# Fitting a minibinder to the surface of XerC

The binder covers a patch of strand, helix and loop on the Corynebacterium recombinase XerC, where hydrophobic side chains lie among charged ones and exposed backbone. It is a 70-residue minibinder that meets this surface with two helices.

Target sequence: MHPNDVYKNKPTSVPDSTWDEIGEFVCQTVTDFINTCDTNVTRRRFEDIRNATTKHIKYCYEMGYDLDYAVIFDDEIIQQSVATNTHLTTGSQGAIRSKLTLVGETLNPNFEGKRRYHTYARSKTTQPYTASEQQRIWQWANSRLRTEERLTMKQVIVACGLGGGLKYGEAVNLRMRDVFLDAGGACLHVGERIVPVVADWDEGLRQRLRANPNPDEYLIYPDMQRRDKIMNRFITEEPNAAVLVPTFEKMRVTWIAEHMKHFVPDTAIANAAGVKSLRNYERFRPAEQSLEQFRGLMHRAETKQAGLVVVK

Starting binder sequence: MTKDEQYEAQKKELSRKHNEAYEEYISSKPSSEEEKEAVRKAYMKVWAELKKKYMKVLEAQEKHRKEEKK

In silico complex, binder last:
Amino acid sequence: MHPNDVYKNKPTSVPDSTWDEIGEFVCQTVTDFINTCDTNVTRRRFEDIRNATTKHIKYCYEMGYDLDYAVIFDDEIIQQSVATNTHLTTGSQGAIRSKLTLVGETLNPNFEGKRRYHTYARSKTTQPYTASEQQRIWQWANSRLRTEERLTMKQVIVACGLGGGLKYGEAVNLRMRDVFLDAGGACLHVGERIVPVVADWDEGLRQRLRANPNPDEYLIYPDMQRRDKIMNRFITEEPNAAVLVPTFEKMRVTWIAEHMKHFVPDTAIANAAGVKSLRNYERFRPAEQSLEQFRGLMHRAETKQAGLVVVK
Amino acid sequence: MTKDEQYEAQKKELSRKHNEAYEEYISSKPSSEEEKEAVRKAYMKVWAELKKKYMKVLEAQEKHRKEEKK
């Protein structure tokens, strides 16, 4: 199949200016899938996959994701994209998600959807948000003007992710009694571990505490019973297609990488992250750690005395 | 001692009290569901008290810092 065979006419669901930006990539993506897929694809199944892929790429472009198979074919991003179809039934959303999962498995060799193993290999391929992307996420989290509640929920999500490096399941199950303030700022009790929250991202936690919440209520969307549906509700309530909605996996990887960049000791990062080692994240360690700037710390000249004093 | 140093000292003491209460909570060994619930409720009450005090200190410190700028 050639890219020119994907659409006879531009899809009416995509504005002309947007199609000028994404159309070539859409057609190439569908072509790559059809030419790589080892199963027969009927005309109807082709059209369903083409239309789902078009809508997903449009969503990713509007959210500010790089149009790269390794970026856009991610389980959380697919879930966000599918959730924008608020007028469709859960079954119809599931069918679209299944098609995008098939495309992602075909075109992204590191894709880890529902049908794939969610472990070590996924952690090795996920990239942190760039400084520019982090600034856009910060602006997104702080820019909602309609309600204090919606603003606070965006701020709490980034506090858990970029502030604390939490996994999705950890964040959605925190209760207000798990949030506390130490002398330096906000902290989270995640099981038996304590996670210090990066101050730049902590505003949502401060706002929740000011509201005098019930200590037993959930931190994120306290009235919602289905904790596995938090992001679906969040996407539905935040349908702004012009902003980058972060994923927990990329936020966690970003949080780890940022601590490495600030020379936080590996054991402190690993303990706060709830992992035994940072082996899967070694690729984010700054390549240019100048030994010159750390020579003073290595000498420990400030603690030298005439008689040796051994501290425990 | 400056006012700001006093607020920082108050925050440190409240943090110490929180850590002490939390350690007591997680190290408890309740023998029944009734005792477990009682221990949990006691901790939540201390949590709420310490949170209120800490937020008051933060608000006072923020107000003081604003007054110093005028």

Binder helix 1 lies against the target's strand residues Phe180, Asp182 and His189, while helix 2 reaches across to the target's Arg177, Leu209 and Pro215. Each variant is made from the best design so far, the incumbent, and compared with it. All structures and outcomes here are computed predictions rather than measurements.

Variant 1. Problem: What effect does Trp47Phe have on the binder's affinity for the target? Solution: Predicted affinity falls sharply. Trp47, on helix 2, rests against the target's Met176, Arg177, Leu209 and Pro215 and hydrogen-bonds to the backbone of Arg177 and Val179. With phenylalanine, the binder cannot be placed reliably, perhaps because the smaller ring covers less surface and lacks the indole NH donor. Trp47 stays.

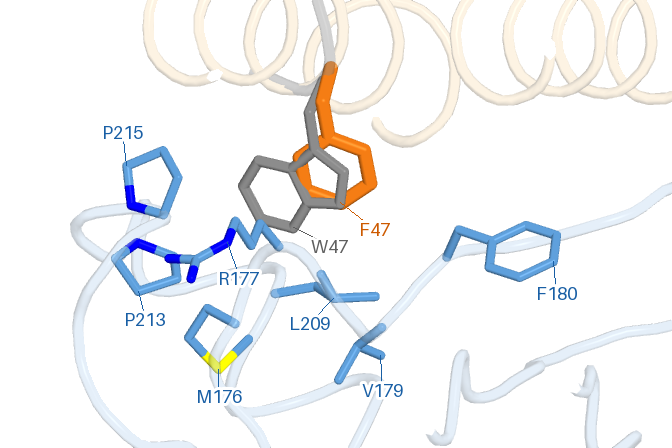
Trp47Phe overlaid on the incumbent's pose, with the old side chain gray, the new one orange, and target residues including Met176, Arg177 and Pro215 blue. In every panel, a dashed line is a polar contact in that particular model; the discussion ignores those that don't recur across predictions.

Variant 2. Problem: How does Tyr22Asn alter the way the binder recognises the target? Solution: Modelled recognition becomes much worse. On helix 1, Tyr22 leans on the target's His189 and hydrogen-bonds to the backbone of Gly191. Asparagine leaves the binding mode uncertain, which suggests that a short amide cannot replace a ring against the histidine. The incumbent stands.

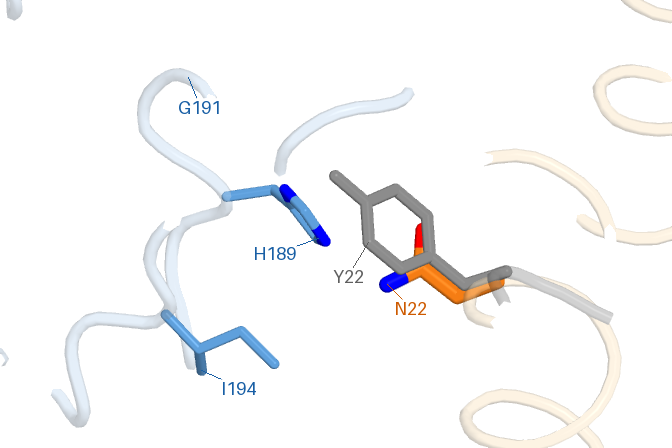
Tyr22Asn with target residues His189, Gly191 and Ile194.

Variant 3. Problem: Is Met55Trp likely to strengthen binding? Solution: No, it is predicted to weaken it. Met55, on helix 2, touches the target's Arg210, and tryptophan keeps that contact while adding Leu181. The contacts do not explain the decline, although a rigid indole may fit here less comfortably than a flexible chain. Met55 is kept.

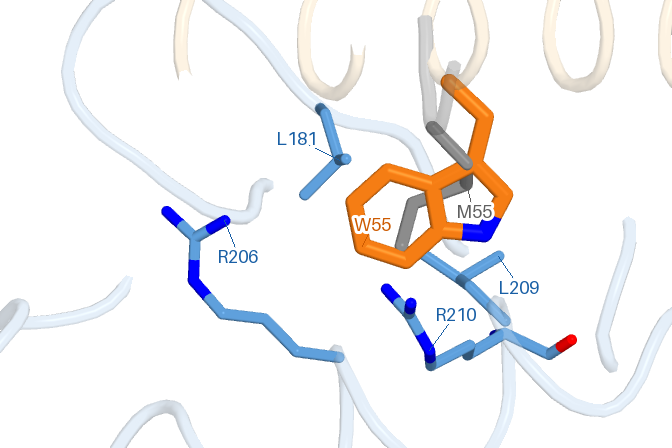
Met55Trp with target residues Leu181, Leu209 and Arg210.

Variant 4. Problem: What does Trp47Tyr do to affinity? Solution: Computed affinity drops steeply. No dependable binding position emerges to replace the one in which tryptophan spans the target's Met176, Leu209 and Pro215. Tyrosine can donate a hydrogen bond yet fails as phenylalanine does, so the indole's size and donor geometry probably matter. The mutation is discarded.

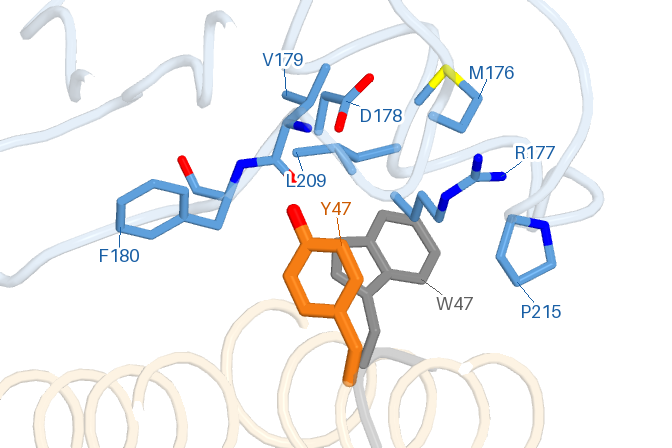
Trp47Tyr overlaid on the incumbent's pose, near target residues Met176, Arg177, Val179 and Leu209.

Variant 5. Problem: How does Tyr22Phe change recognition of the target? Solution: Predicted recognition is about the same. Removing the hydroxyl costs the hydrogen bond to the target's Gly191, but the ring still meets His189. Set beside the asparagine result, this suggests that aromatic packing matters more here than the bond. The incumbent keeps its place.

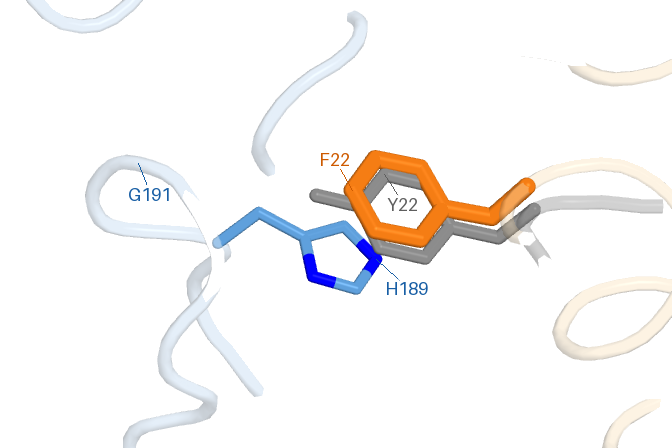
Tyr22Phe beside target residues His189 and Gly191.

Variant 6. Problem: Is Glu8Tyr likely to tighten binding? Solution: No, binding is expected to be far weaker. Glu8, on helix 1, only grazes the target's Ala183, yet with tyrosine there is no convincing bound arrangement. So faint a contact does not account for the loss, which might reflect added bulk or the missing charge. Glu8 remains.

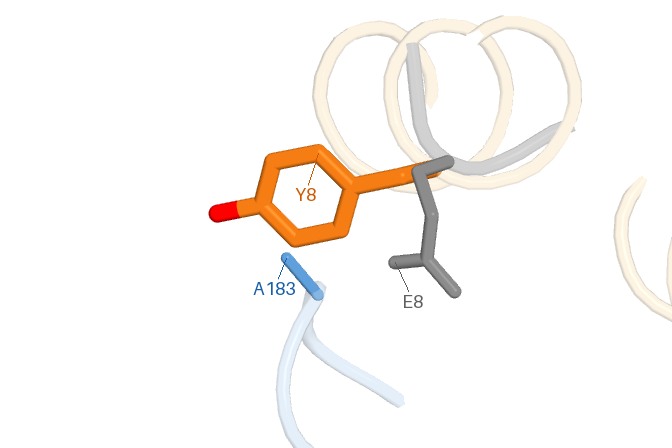
Glu8Tyr overlaid on the incumbent's pose, near target residue Ala183.

Variant 7. Problem: How does affinity respond to Lys51Tyr? Solution: Predicted affinity decreases greatly. Lys51, on helix 2, lies against the target's Leu209 and hydrogen-bonds both to its backbone and to Asn212. The tyrosine variant finds no trustworthy placement, possibly because a bulky, stiff ring cannot bring its donor to those partners. It is set aside.

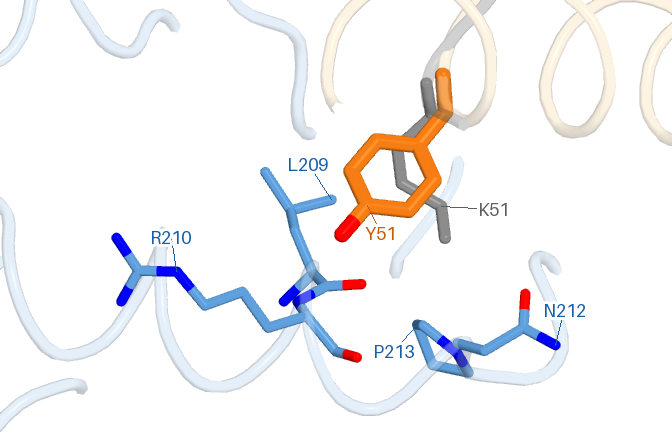
Lys51Tyr among target residues Leu209, Arg210, Asn212 and Pro213.

Variant 8. Problem: How does Tyr22Trp affect recognition? Solution: Modelled recognition improves greatly. Tryptophan gives up the hydrogen bond to the target's Gly191 and still sits against His189. It gains no new partner, but a broader ring may cover the histidine better, which fits both the tolerance of phenylalanine and the loss with asparagine. This variant becomes the incumbent.

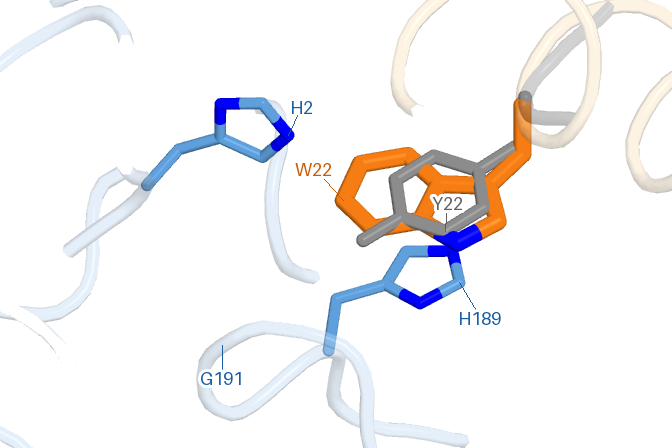
Tyr22Trp near target residues His2, His189 and Gly191, with the earlier binder overlaid on the variant's pose.

Variant 9. Problem: Is Lys51Asn likely to strengthen binding? Solution: Yes, stronger binding is predicted. Asparagine preserves the packing against the target's Leu209 and the hydrogen bonds to its backbone and to Asn212. Elsewhere, binder Ser15 gains a hydrogen bond to the target's Leu181 backbone, and binder Trp47 and Met55 reach target Pro213 and Leu209 respectively, while binder Tyr54 stops resting on target Asp182. A compact amide may do lysine's job with less flexibility to lose and without tyrosine's bulk. Asn51 joins Trp22 in the incumbent.

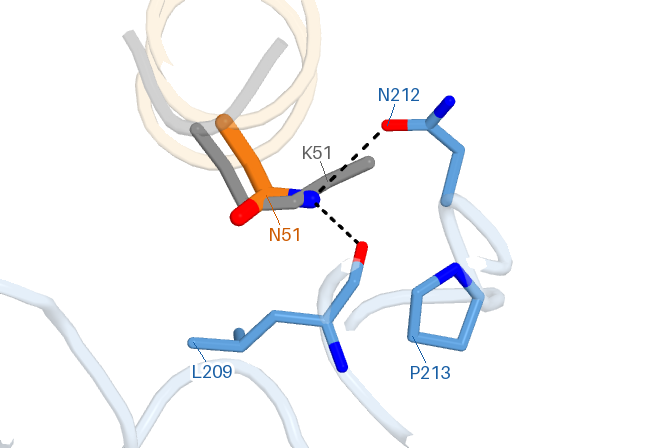
Lys51Asn with target residues Leu209, Asn212 and Pro213.

Variant 10. Problem: What effect does Trp47Phe have on affinity in this new background? Solution: Computed affinity again falls a long way. Phenylalanine still touches the target's Met176, Arg177 and Pro215, but loses Leu209, Pro213 and the backbone hydrogen bonds. Binder Met44 also parts from target Arg177, and binder Asn51 loses its bond to target Asn212. A new hydrogen bond from binder Tyr43 to the Arg177 backbone apparently cannot make up for the missing indole. Trp47 is retained.

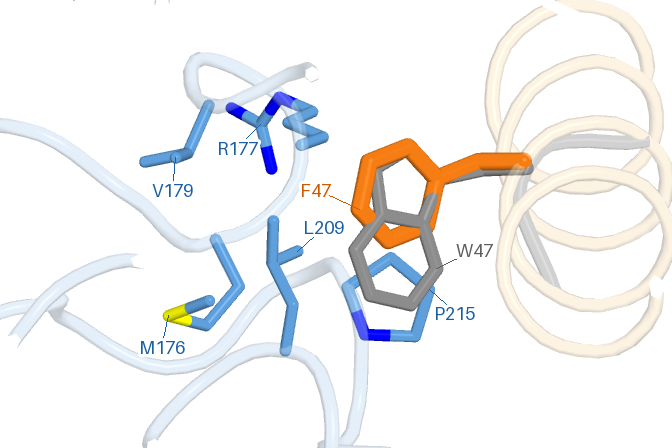
Trp47Phe near target residues Met176, Arg177, Val179, Leu209 and Pro215, with the earlier binder overlaid on the variant's pose.

Variant 11. Problem: How does Ser15Ala alter recognition? Solution: Predicted recognition is essentially unchanged. At this helix 1 position, alanine keeps the contact with the target's Asp182 but cannot hydrogen-bond to the Leu181 backbone. That bond may be worth little because water can satisfy the same groups. Ser15 stays.

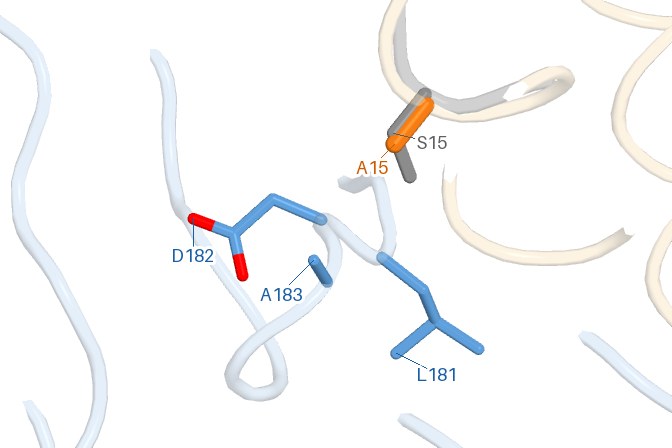
Ser15Ala beside target residues Leu181, Asp182 and Ala183.

Variant 12. Problem: Is Glu62Arg likely to improve binding? Solution: No, it is predicted to be neutral. Glu62, far along helix 2, only brushes the target's Arg210, and arginine makes no lasting contact with the target. The position seems too peripheral for even a charge reversal to matter. The incumbent is unchanged.

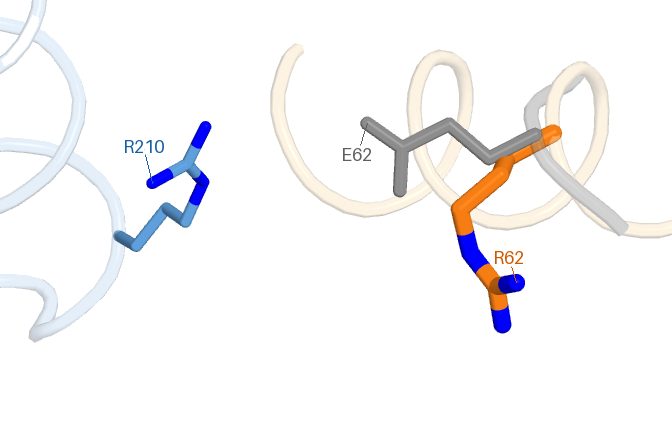
Glu62Arg with target residue Arg210.

Variant 13. Problem: What does Met44Ala do to affinity? Solution: Predicted affinity increases. Met44, on helix 2, contacts the target's Arg177, Pro215 and Asp216, whereas alanine touches only Pro215. Binder Arg40 now settles against target Arg177, and binder Tyr54 loses its hydrogen bond to the target's Asp182 backbone. The contacts alone do not explain the gain, but a small, helix-favoring residue may let the helix seat more comfortably. Ala44 is carried forward.

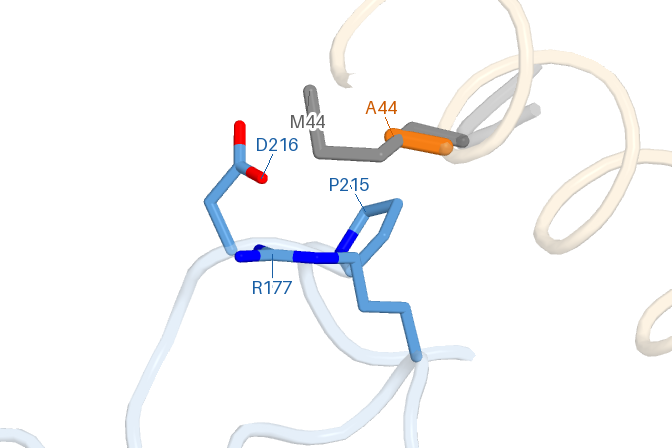
Met44Ala with target residues Arg177, Pro215 and Asp216.

Variant 14. Problem: How does Glu59Asp change the way the binder recognises the target? Solution: Modelled recognition stays about level. Glu59, on helix 2, has no consistent partner, while aspartate forms a salt bridge with the target's Arg210, as binder Glu62 now does too. Surface ion pairs often barely repay the cost of shedding water, which may be the case here. The mutation is not adopted.

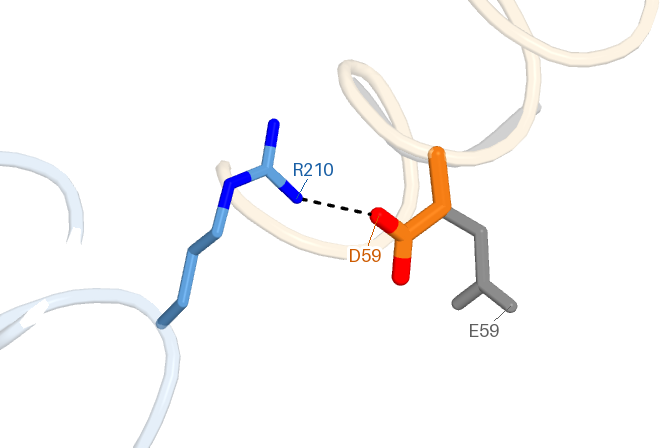
Glu59Asp with target residue Arg210.

Variant 15. Problem: Is Ile26Leu likely to strengthen binding? Solution: No, little change is expected. Ile26, on helix 1, hardly reaches the target's Glu192, whereas leucine rests against it. A hydrophobic contact with a charged loop residue probably offers little reward. Ile26 stays.

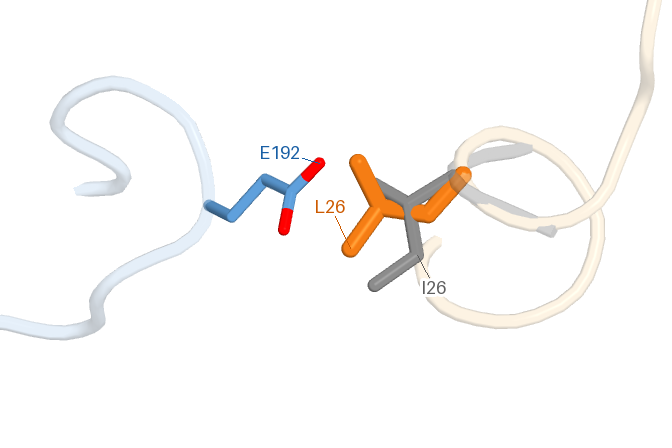
Ile26Leu beside target residue Glu192.

The best design overall is Tyr22Trp/Met44Ala/Lys51Asn. It is predicted to bind far better than the starting design, and its interface is modelled with confidence.

Final binder sequence: MTKDEQYEAQKKELSRKHNEAWEEYISSKPSSEEEKEAVRKAYAKVWAELNKKYMKVLEAQEKHRKEEKK

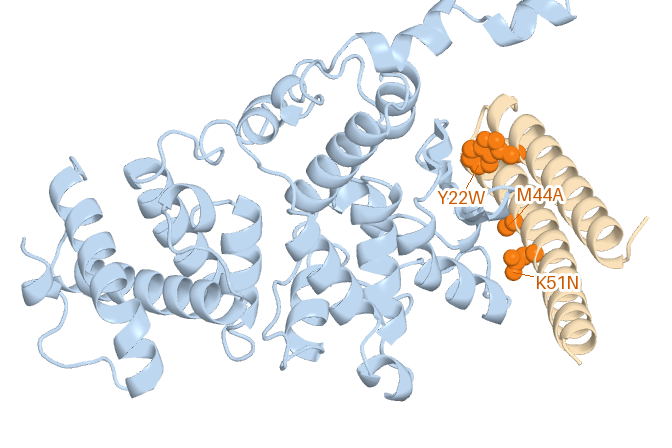
The whole final complex, with the target pale blue, the binder pale orange, and the side chains changed by Tyr22Trp/Met44Ala/Lys51Asn as orange spheres.

For this target, the predictions favor a tryptophan on each binder helix. Trp47 spans the target's Met176, Arg177, Leu209, Pro213 and Pro215 while hydrogen-bonding to its backbone, and Trp22 covers the target's His189. Near Trp47, they favor a compact polar asparagine at binder position 51, bonded to the target's Leu209 backbone and Asn212, and a small alanine at 44 against the target's Pro215. Methionine suits position 55, beside the target's Leu209 and Arg210.

The changes tried at binder positions 15, 26, 59 and 62 make little predicted difference, even when they add salt bridges. The substitutions the predictions advise against are a single ring at 47, a short amide at 22, and bulky aromatics such as tyrosine at 8 or 51 and tryptophan at 55.